# Nanobody variants against Spirosoma DNA polymerase subunit beta

Target, DNA polymerase subunit beta from Spirosoma (possibly a single domain): MKTPTKPAINPAIEPIVREFKAALQDLYGDRLREVVLYGSYARGDYHDESDIDLMVVLNDERINTITEVFRLSDLTMNVILQYGKAISPLPVEARKYATSLMPVYQNARKEGFIL

Starting nanobody, numbered sequentially: QVQLVESGGGLVQAGGSLRLSCAASGIIFILYKMAWYRQDPGKQRALVARIIFTTYTKYDDSVKGRFTISRDNAKNTVHLQMNSLKPEDTAVYYCNAVESGTENEYWGQGTQVTVSS

Folding the sequences together gives this model.
Amino acid sequence: MKTPTKPAINPAIEPIVREFKAALQDLYGDRLREVVLYGSYARGDYHDESDIDLMVVLNDERINTITEVFRLSDLTMNVILQYGKAISPLPVEARKYATSLMPVYQNARKEGFIL
Amino acid sequence: QVQLVESGGGLVQAGGSLRLSCAASGIIFILYKMAWYRQDPGKQRALVARIIFTTYTKYDDSVKGRFTISRDNAKNTVHLQMNSLKPEDTAVYYCNAVESGTENEYWGQGTQVTVSS
């Protein structure tokens, strides 16, 4: 198999993250701007106990992060129970994701890829 | 600056209970995977319990059914309810926070738990 010209999603987690993105699309509708895989699965240095880290970028000008984490918690639990993998979605408004100097956002912009 | 401050340790008789608390400051708490570790004398720190969000928990086998981890995202605290304590639970207990994605890791100073016969 030829090496792809851009990073490929690990086949072991690809159905999990695609299913989760579809559930986010149903939950958020037009509020959902993009879902970004970041962290060890994006870098390629994951191990068996690694969490699947997802940035959930929302079009809202402002969000309450705690509210959005609770809103998506049933989706997160269903995926974890179904697949036995920890998944860590992080909701963020698009402007903050694009401009924040916090390491979590800088690293996701640098190493992440859009699902 | 990130601070994790543990409390609730102490001396308790075997069969008793303790509730450990960890107050976090200097972080956006919801972004962190929170855990309790313990360190027996002369050993490396070992995971006791971890919590991601409000519902996903993982426990060391030796504490399942006896210990419960929980978090209060409004108060930026994580707790470890320790029931049916045994002398072998004697250790320094540490609060641990790991930032999602970056894996930057922070530790508290620890709180001593001593379980007497």
């Amino acid at each position: 198999m030829k090496t792809p010209t851009k990073p490929a999603i690990n086949p072991a987690i690809e159905p999990i993250v695609r299913e989760f993105k579809a559930a986010l699309q149903d939950l958020y509708g037009d509020r959902l701007r993009e879902v970004v895989l970041y962290g060890s699965y994006a870098r390629g240095d994951y191990h068996d106990e690694s969490d699947i880290d997802l940035m959930v970028v929302l079009n809202d000008e402002r969000i309450n992060t705690i509210t959005e984490v609770f809103r998506l918690s049933d989706l997160t639990m269903n995926v974890i129970l179904q697949y036995g993998k920890a998944i860590s979605p992080l909701p963020v408004e698009a402007r903050k994701y694009a401009t924040s100097l916090m390491p979590v956002y800088q690293n996701a912009r640098k190493e992440g890829f859009i699902l | 600056q990130v601070q994790l401050v543990e409390s609730g340790g102490g001396l308790v008789q075997a069969g008793g209970s303790l509730r450990l608390s960890c107050a976090a400051s200097g972080i956006i708490f919801i972004l962190y995977k929170m855990a309790w570790y313990r360190q027996d004398p002369g050993k490396q720190r070992a995971l006791v319990a971890r919590i991601i969000f409000t519902t996903y928990t993982k426990y060391d086998d030796s504490v399942k059914g006896r210990f419960t981890i929980s978090r209060d995202n409004a108060k930026n605290t994580v707790h470890l309810q320790m029931n049916s304590l045994k002398p072998e639970d004697t250790a320094v207990y540490y609060c641990n926070a790991v930032e999602s994605g970056t894996e930057n890791e922070y530790w508290g100073q620890g709180t001593q738990v001593t379980v007497s016969s």

All structures and binding changes here are computed predictions, unconfirmed by measurement.

## 1. T55→Y

Q: Going by predicted binding, would I regret ordering T55→Y in the binder's CDR2?

A: No, predicted binding improves, and this variant becomes the current lead. Threonine has no steady target contact, whereas tyrosine lies against the target's helical S73, T76, M77 and I80. Its longer, aromatic side chain probably covers surface that threonine cannot reach.

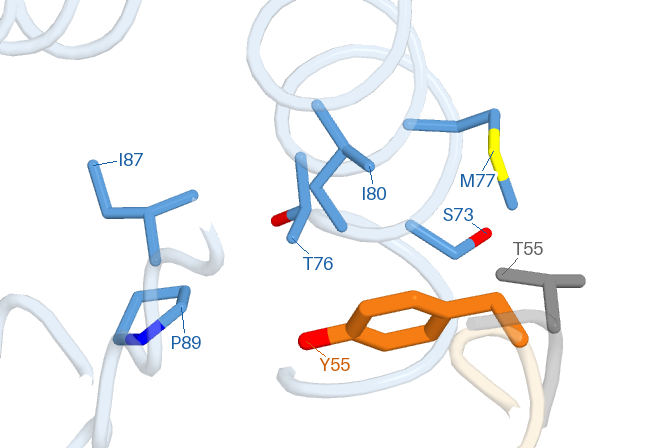
T55→Y beside target S73, T76, M77 and I80, with the old side chain gray, the new one orange and target residues blue. The close-ups each come from a single predicted structure, whose polar contacts are dashed; a bond that most other predictions lack is treated as absent in the text.

## 2. T54→I

Q: True or false: T54→I in CDR2 is predicted to cost some binding.

A: False; predicted binding is about the same, and the current lead stays. Both side chains rest on the target's F70, so the more hydrophobic isoleucine finds no new partner.

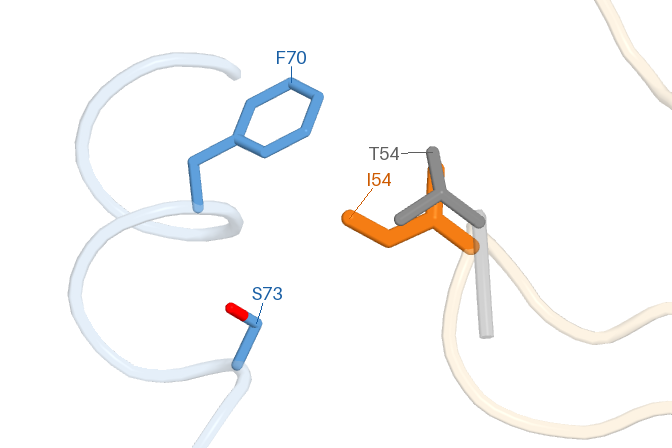
T54→I beside target F70 and S73.

## 3. L31→Q

Q: What is the expected binding outcome of L31→Q in CDR1?

A: Probably diminished binding, so leucine stays. It touches the target's L90, while the glutamine variant cannot be placed confidently. A polar amide is likely a poor partner for that hydrophobic strand residue.

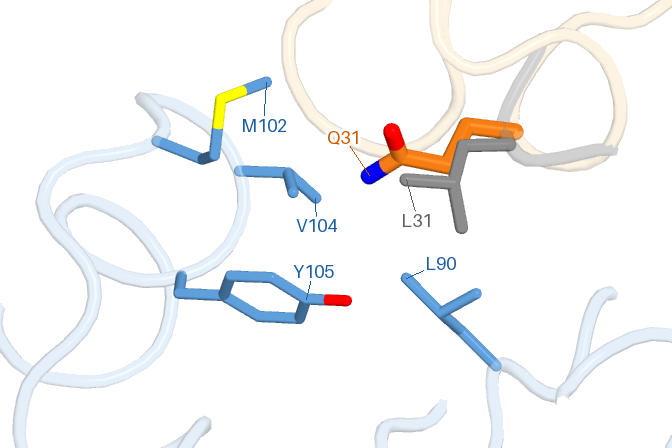
L31→Q near target L90, M102, V104 and Y105.

## 4. T54→M

Q: How should T54→M rank against the current lead in predicted binding?

A: About level, and it is not kept. Methionine meets the target's F70 just as threonine and isoleucine do, suggesting that extra hydrophobic bulk offers little here.

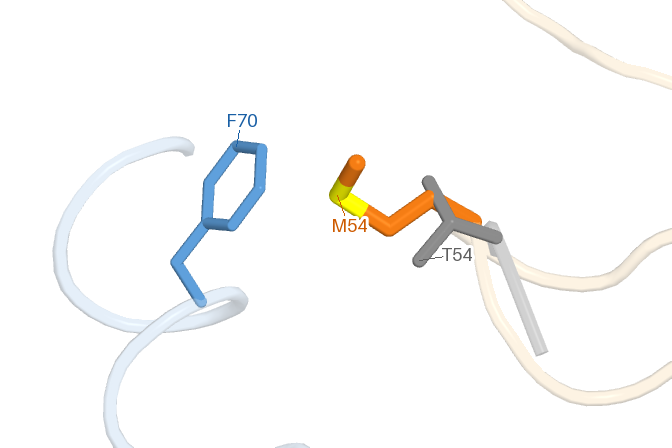
T54→M beside target F70.

## 5. K33→A

Q: Is K33→A in CDR1 an order I'd regret, judging by the prediction?

A: Probably; predicted binding gets far worse, so lysine stays. It forms salt bridges with the target's D51 and D53, which alanine has neither the charge nor the reach to make. The variant has no reliable pose, but losing those bridges is a plausible cause.

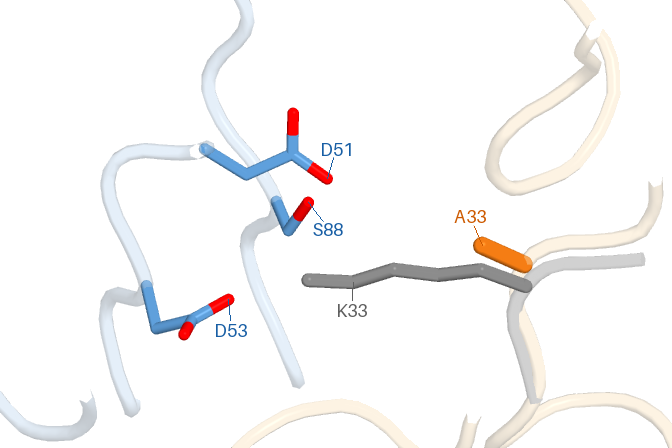
K33→A near target D51, D53 and S88.

## 6. K33→R

Q: True or false: K33→R would weaken modelled binding.

A: True, modelled binding falls sharply, and the replacement is dropped. Arginine keeps the positive charge, yet the model cannot settle on a complex. Lysine's compact tip may fit between the target's D51 and D53 in a way that the broad guanidinium group cannot.

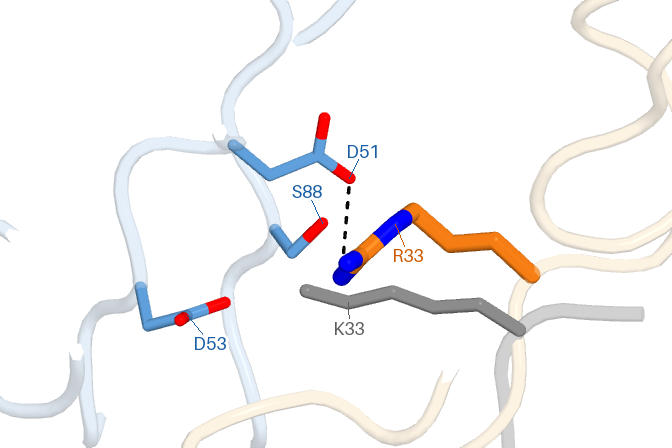
K33→R near target D51, D53 and S88.

## 7. F53→M

Q: What is F53→M in CDR2 expected to do to binding?

A: Probably little, so the current lead stands. Phenylalanine touches the target's V69, S88 and P89. Methionine keeps only V69, while binder Y55 gains a hydrogen bond to target T76. The aromatic ring appears dispensable.

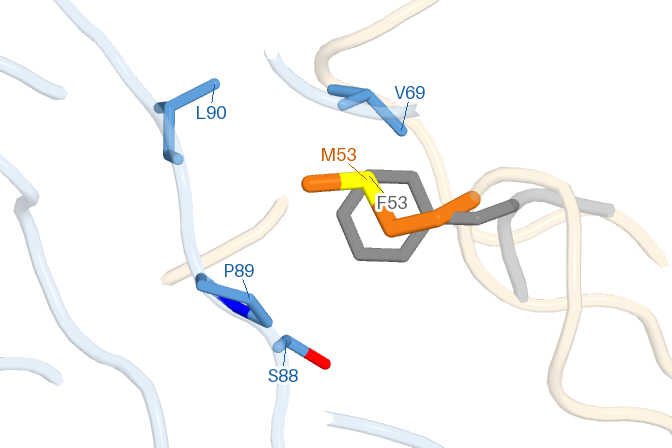
F53→M beside target V69, S88, P89 and L90.

## 8. L31→W and T102→N

Q: Where does L31→W with T102→N in CDR3 rank in predicted binding?

A: Far below the current lead, and neither is kept. Binder L31 and T102 contact the target's L90 and P103, respectively, and the variant yields no trustworthy pose. Tryptophan may be too bulky, but the two replacements' effects cannot be separated.

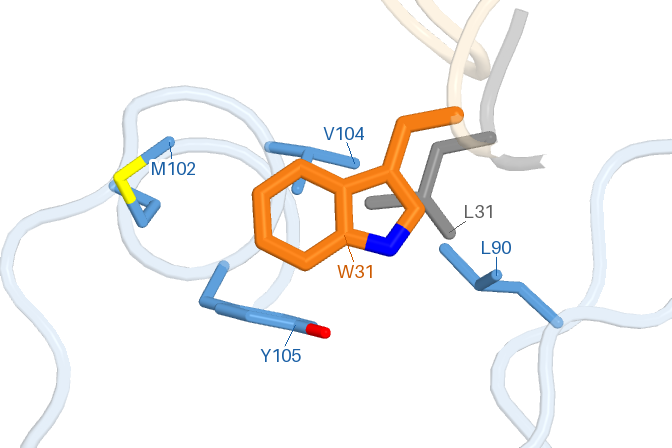
L31→W near target L90, M102, V104 and Y105.

## 9. I30→V and S100→P

Q: On predicted binding, would I regret ordering I30→V in CDR1 with S100→P in CDR3?

A: Probably; predicted binding worsens, and both are dropped. Valine trades isoleucine's contacts with the target's T65 and V69 for one with I66. Proline, like serine, only grazes the target's Y38 and V104. Reduced helix coverage or a stiffer CDR3 could be responsible.

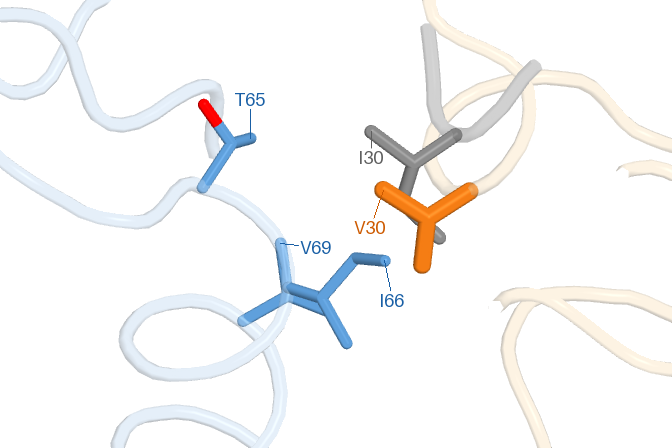
I30→V beside target T65, I66 and V69.

## 10. L31→R

Q: True or false: L31→R is expected to cost the binder some binding.

A: True, the predicted loss is large, so leucine remains. Its contact with the target's L90 gives way to an uncertain pose. As with glutamine, a polar side chain seems unsuited to this greasy spot, and burying a charge would be costlier still.

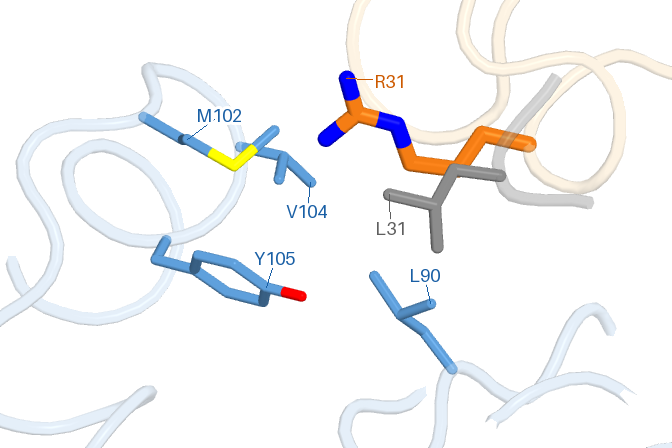
L31→R near target L90, M102, V104 and Y105.

## 11. K33→N

Q: What binding outcome is expected from K33→N?

A: Probably weaker binding, so lysine stays. Neutral asparagine cannot form salt bridges with the target's D51 and D53, and no dependable pose emerges. Taken with alanine and arginine, this suggests that both charge and shape matter.

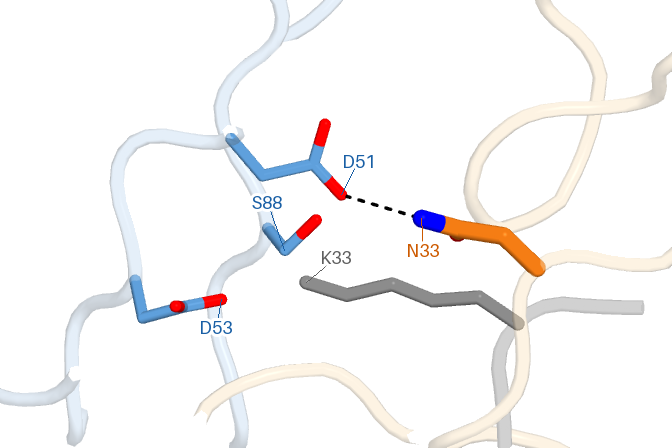
K33→N near target D51, D53 and S88.

## 12. Y55→W

Q: How should Y55→W rank against the current lead in modelled binding?

A: Below it, so tyrosine is retained. Tyrosine sits against the target's S73, T76, M77 and I80, whereas the tryptophan variant has no convincing placement. Threonine may be too small for this surface and a double ring too wide.

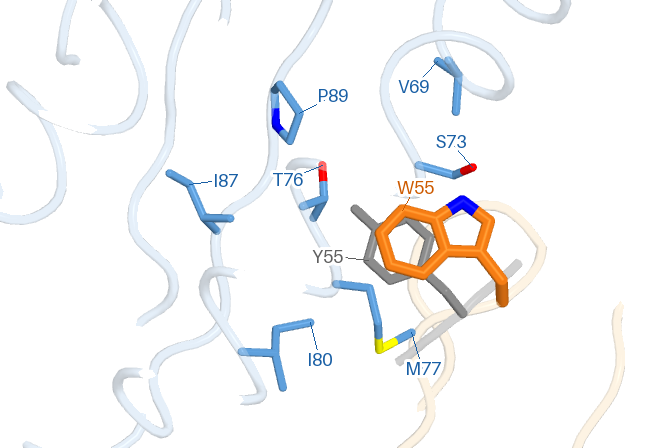
Y55→W near target S73, T76, M77 and I80.

## 13. F53→V

Q: Would the binding prediction make me regret ordering F53→V?

A: No, predicted binding improves, making this the current lead. Valine keeps the contact with target V69 and gives up S88 and P89. Binder R50 gains a salt bridge to target D51, binder T54 moves from target F70 to V69 and P89, and binder Y55 loses target T76. Methionine sheds the same contacts at position 53 without a gain, so valine's compactness may be what lets the loop resettle.

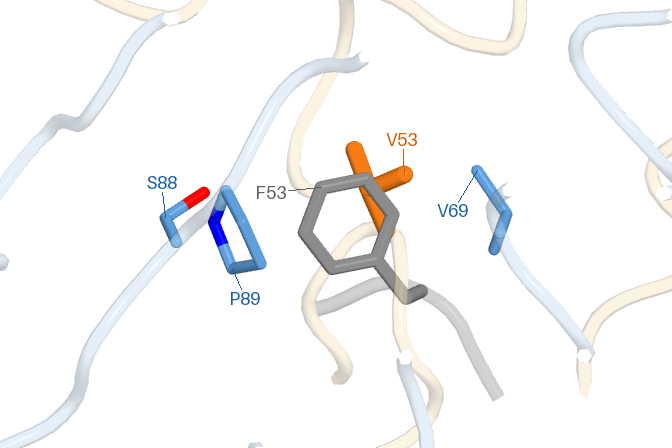
F53→V beside target V69, S88 and P89.

## 14. I52→R

Q: True or false: I52→R in CDR2 would reduce predicted binding.

A: False; predicted binding rises, and this becomes the current lead. Isoleucine touches the target's S88, while arginine lies against A86 and forms a salt bridge with D51, which probably explains the gain. Binder T54 picks up target S73, and binder E103 gains hydrogen bonds to target H47 and S50. In exchange, binder I30 loses target V69, and binder K33 loses its bridge to target D53 and its packing against D51, though it still bridges to D51.

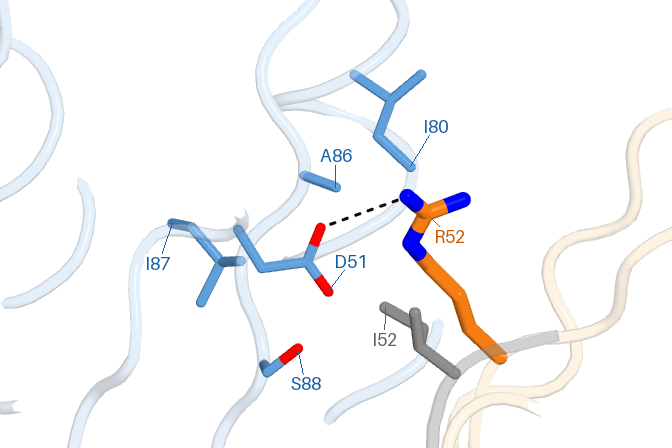
I52→R near target D51, A86 and S88.

## 15. I30→M and G101→N

Q: What is the expected binding outcome of I30→M together with G101→N in CDR3?

A: Probably improved binding, and both enter the current lead. Methionine extends isoleucine's contact with target T65 to I66 and V69. Asparagine preserves glycine's backbone hydrogen bonds to target R43 and D53 and adds packing against Y38 and D53. Binder S100 now touches target D51 and hydrogen-bonds to D53 and S88. Both loops seem to fit more closely, but neither replacement can be credited alone.

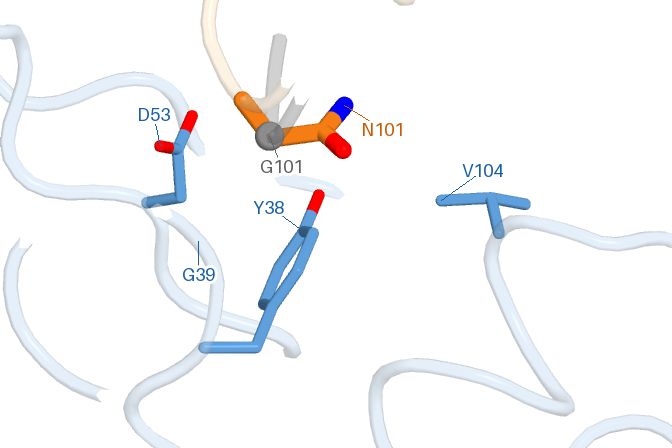
G101→N beside target Y38, G39, D53 and V104.

## 16. I28→L

Q: Where should I28→L in CDR1 rank in predicted binding?

A: Roughly level with the current lead, which keeps isoleucine. Both isomers rest on the target's loop residue M102, so branching seems to matter little.

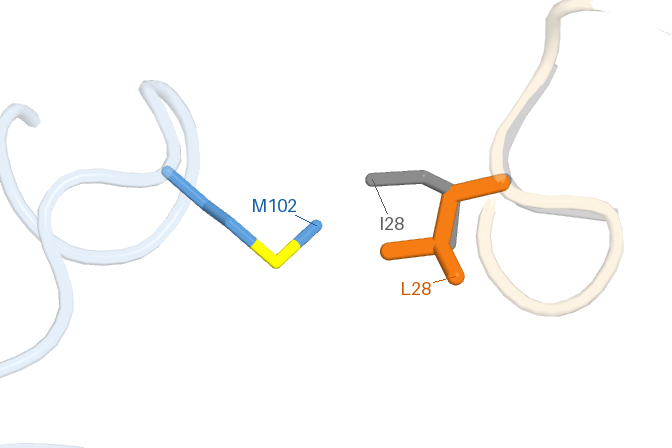
I28→L beside target M102.

## 17. K33→R and S100→F

Q: Is K33→R with S100→F something I'd regret ordering, going by modelled binding?

A: Probably; modelled binding gets far worse, and neither is kept. In the current lead, K33 bridges to the target's D51, while S100 touches D51 and hydrogen-bonds to D53 and S88. The variant cannot be positioned with confidence. Phenylalanine lacks serine's hydroxyl and may crowd this polar site, but K33→R alone carries a large predicted loss in an earlier design, so phenylalanine's share is unknown.

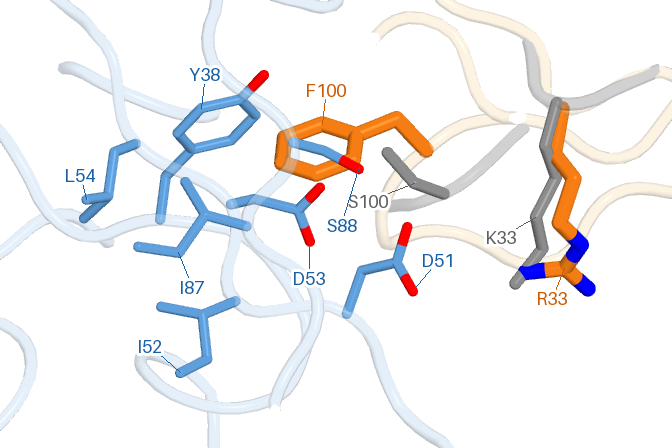
S100→F and K33→R laid onto the earlier design's pose, near target Y38, D51, D53 and S88.

## What the predictions favor

The best design is variant 15, carrying I30→M, I52→R, F53→V, T55→Y and G101→N. It is predicted to bind far better than the start, with a confidently modelled interface.

Final sequence: QVQLVESGGGLVQAGGSLRLSCAASGIIFMLYKMAWYRQDPGKQRALVARIRVTYYTKYDDSVKGRFTISRDNAKNTVHLQMNSLKPEDTAVYYCNAVESNTENEYWGQGTQVTVSS

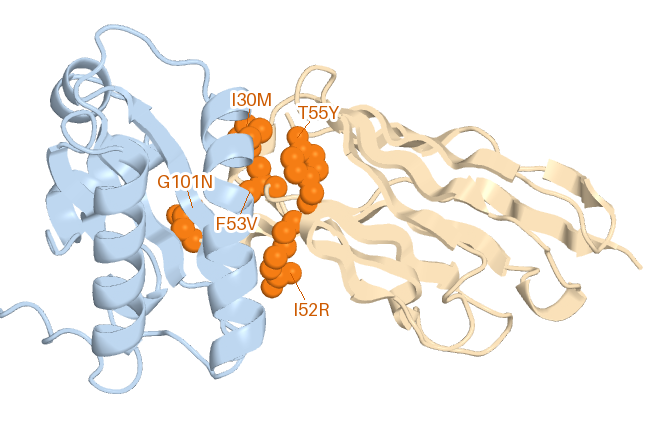
The final complex, with the target pale blue, the binder pale orange and side chains that differ from the start as orange spheres.

At the target's acidic D51 and D53, the predictions favor positive charge and hydrogen bonding. Binder K33 and R52 both bridge to D51, while S100 and the backbone of N101 hydrogen-bond to D53. Nearby, binder E103 bonds to target H47 and S50.

The target's helical face favors largely hydrophobic side chains of the right size. Binder M30 covers T65, I66 and V69, and compact V53 also meets V69. In the final model, binder Y55 has shifted onto target F70, with Y56 covering M77 and I80. Binder L31 supplies an aliphatic partner for target L90 and V104. Positions 28 and 54 tolerate the hydrophobic replacements tried, without predicted gain.

The predictions argue against replacing K33, even with arginine, against polar or charged side chains at 31, and against tryptophan at 55. Tryptophan at 31 and proline or phenylalanine at 100 also warrant caution, though each is tested only alongside another replacement.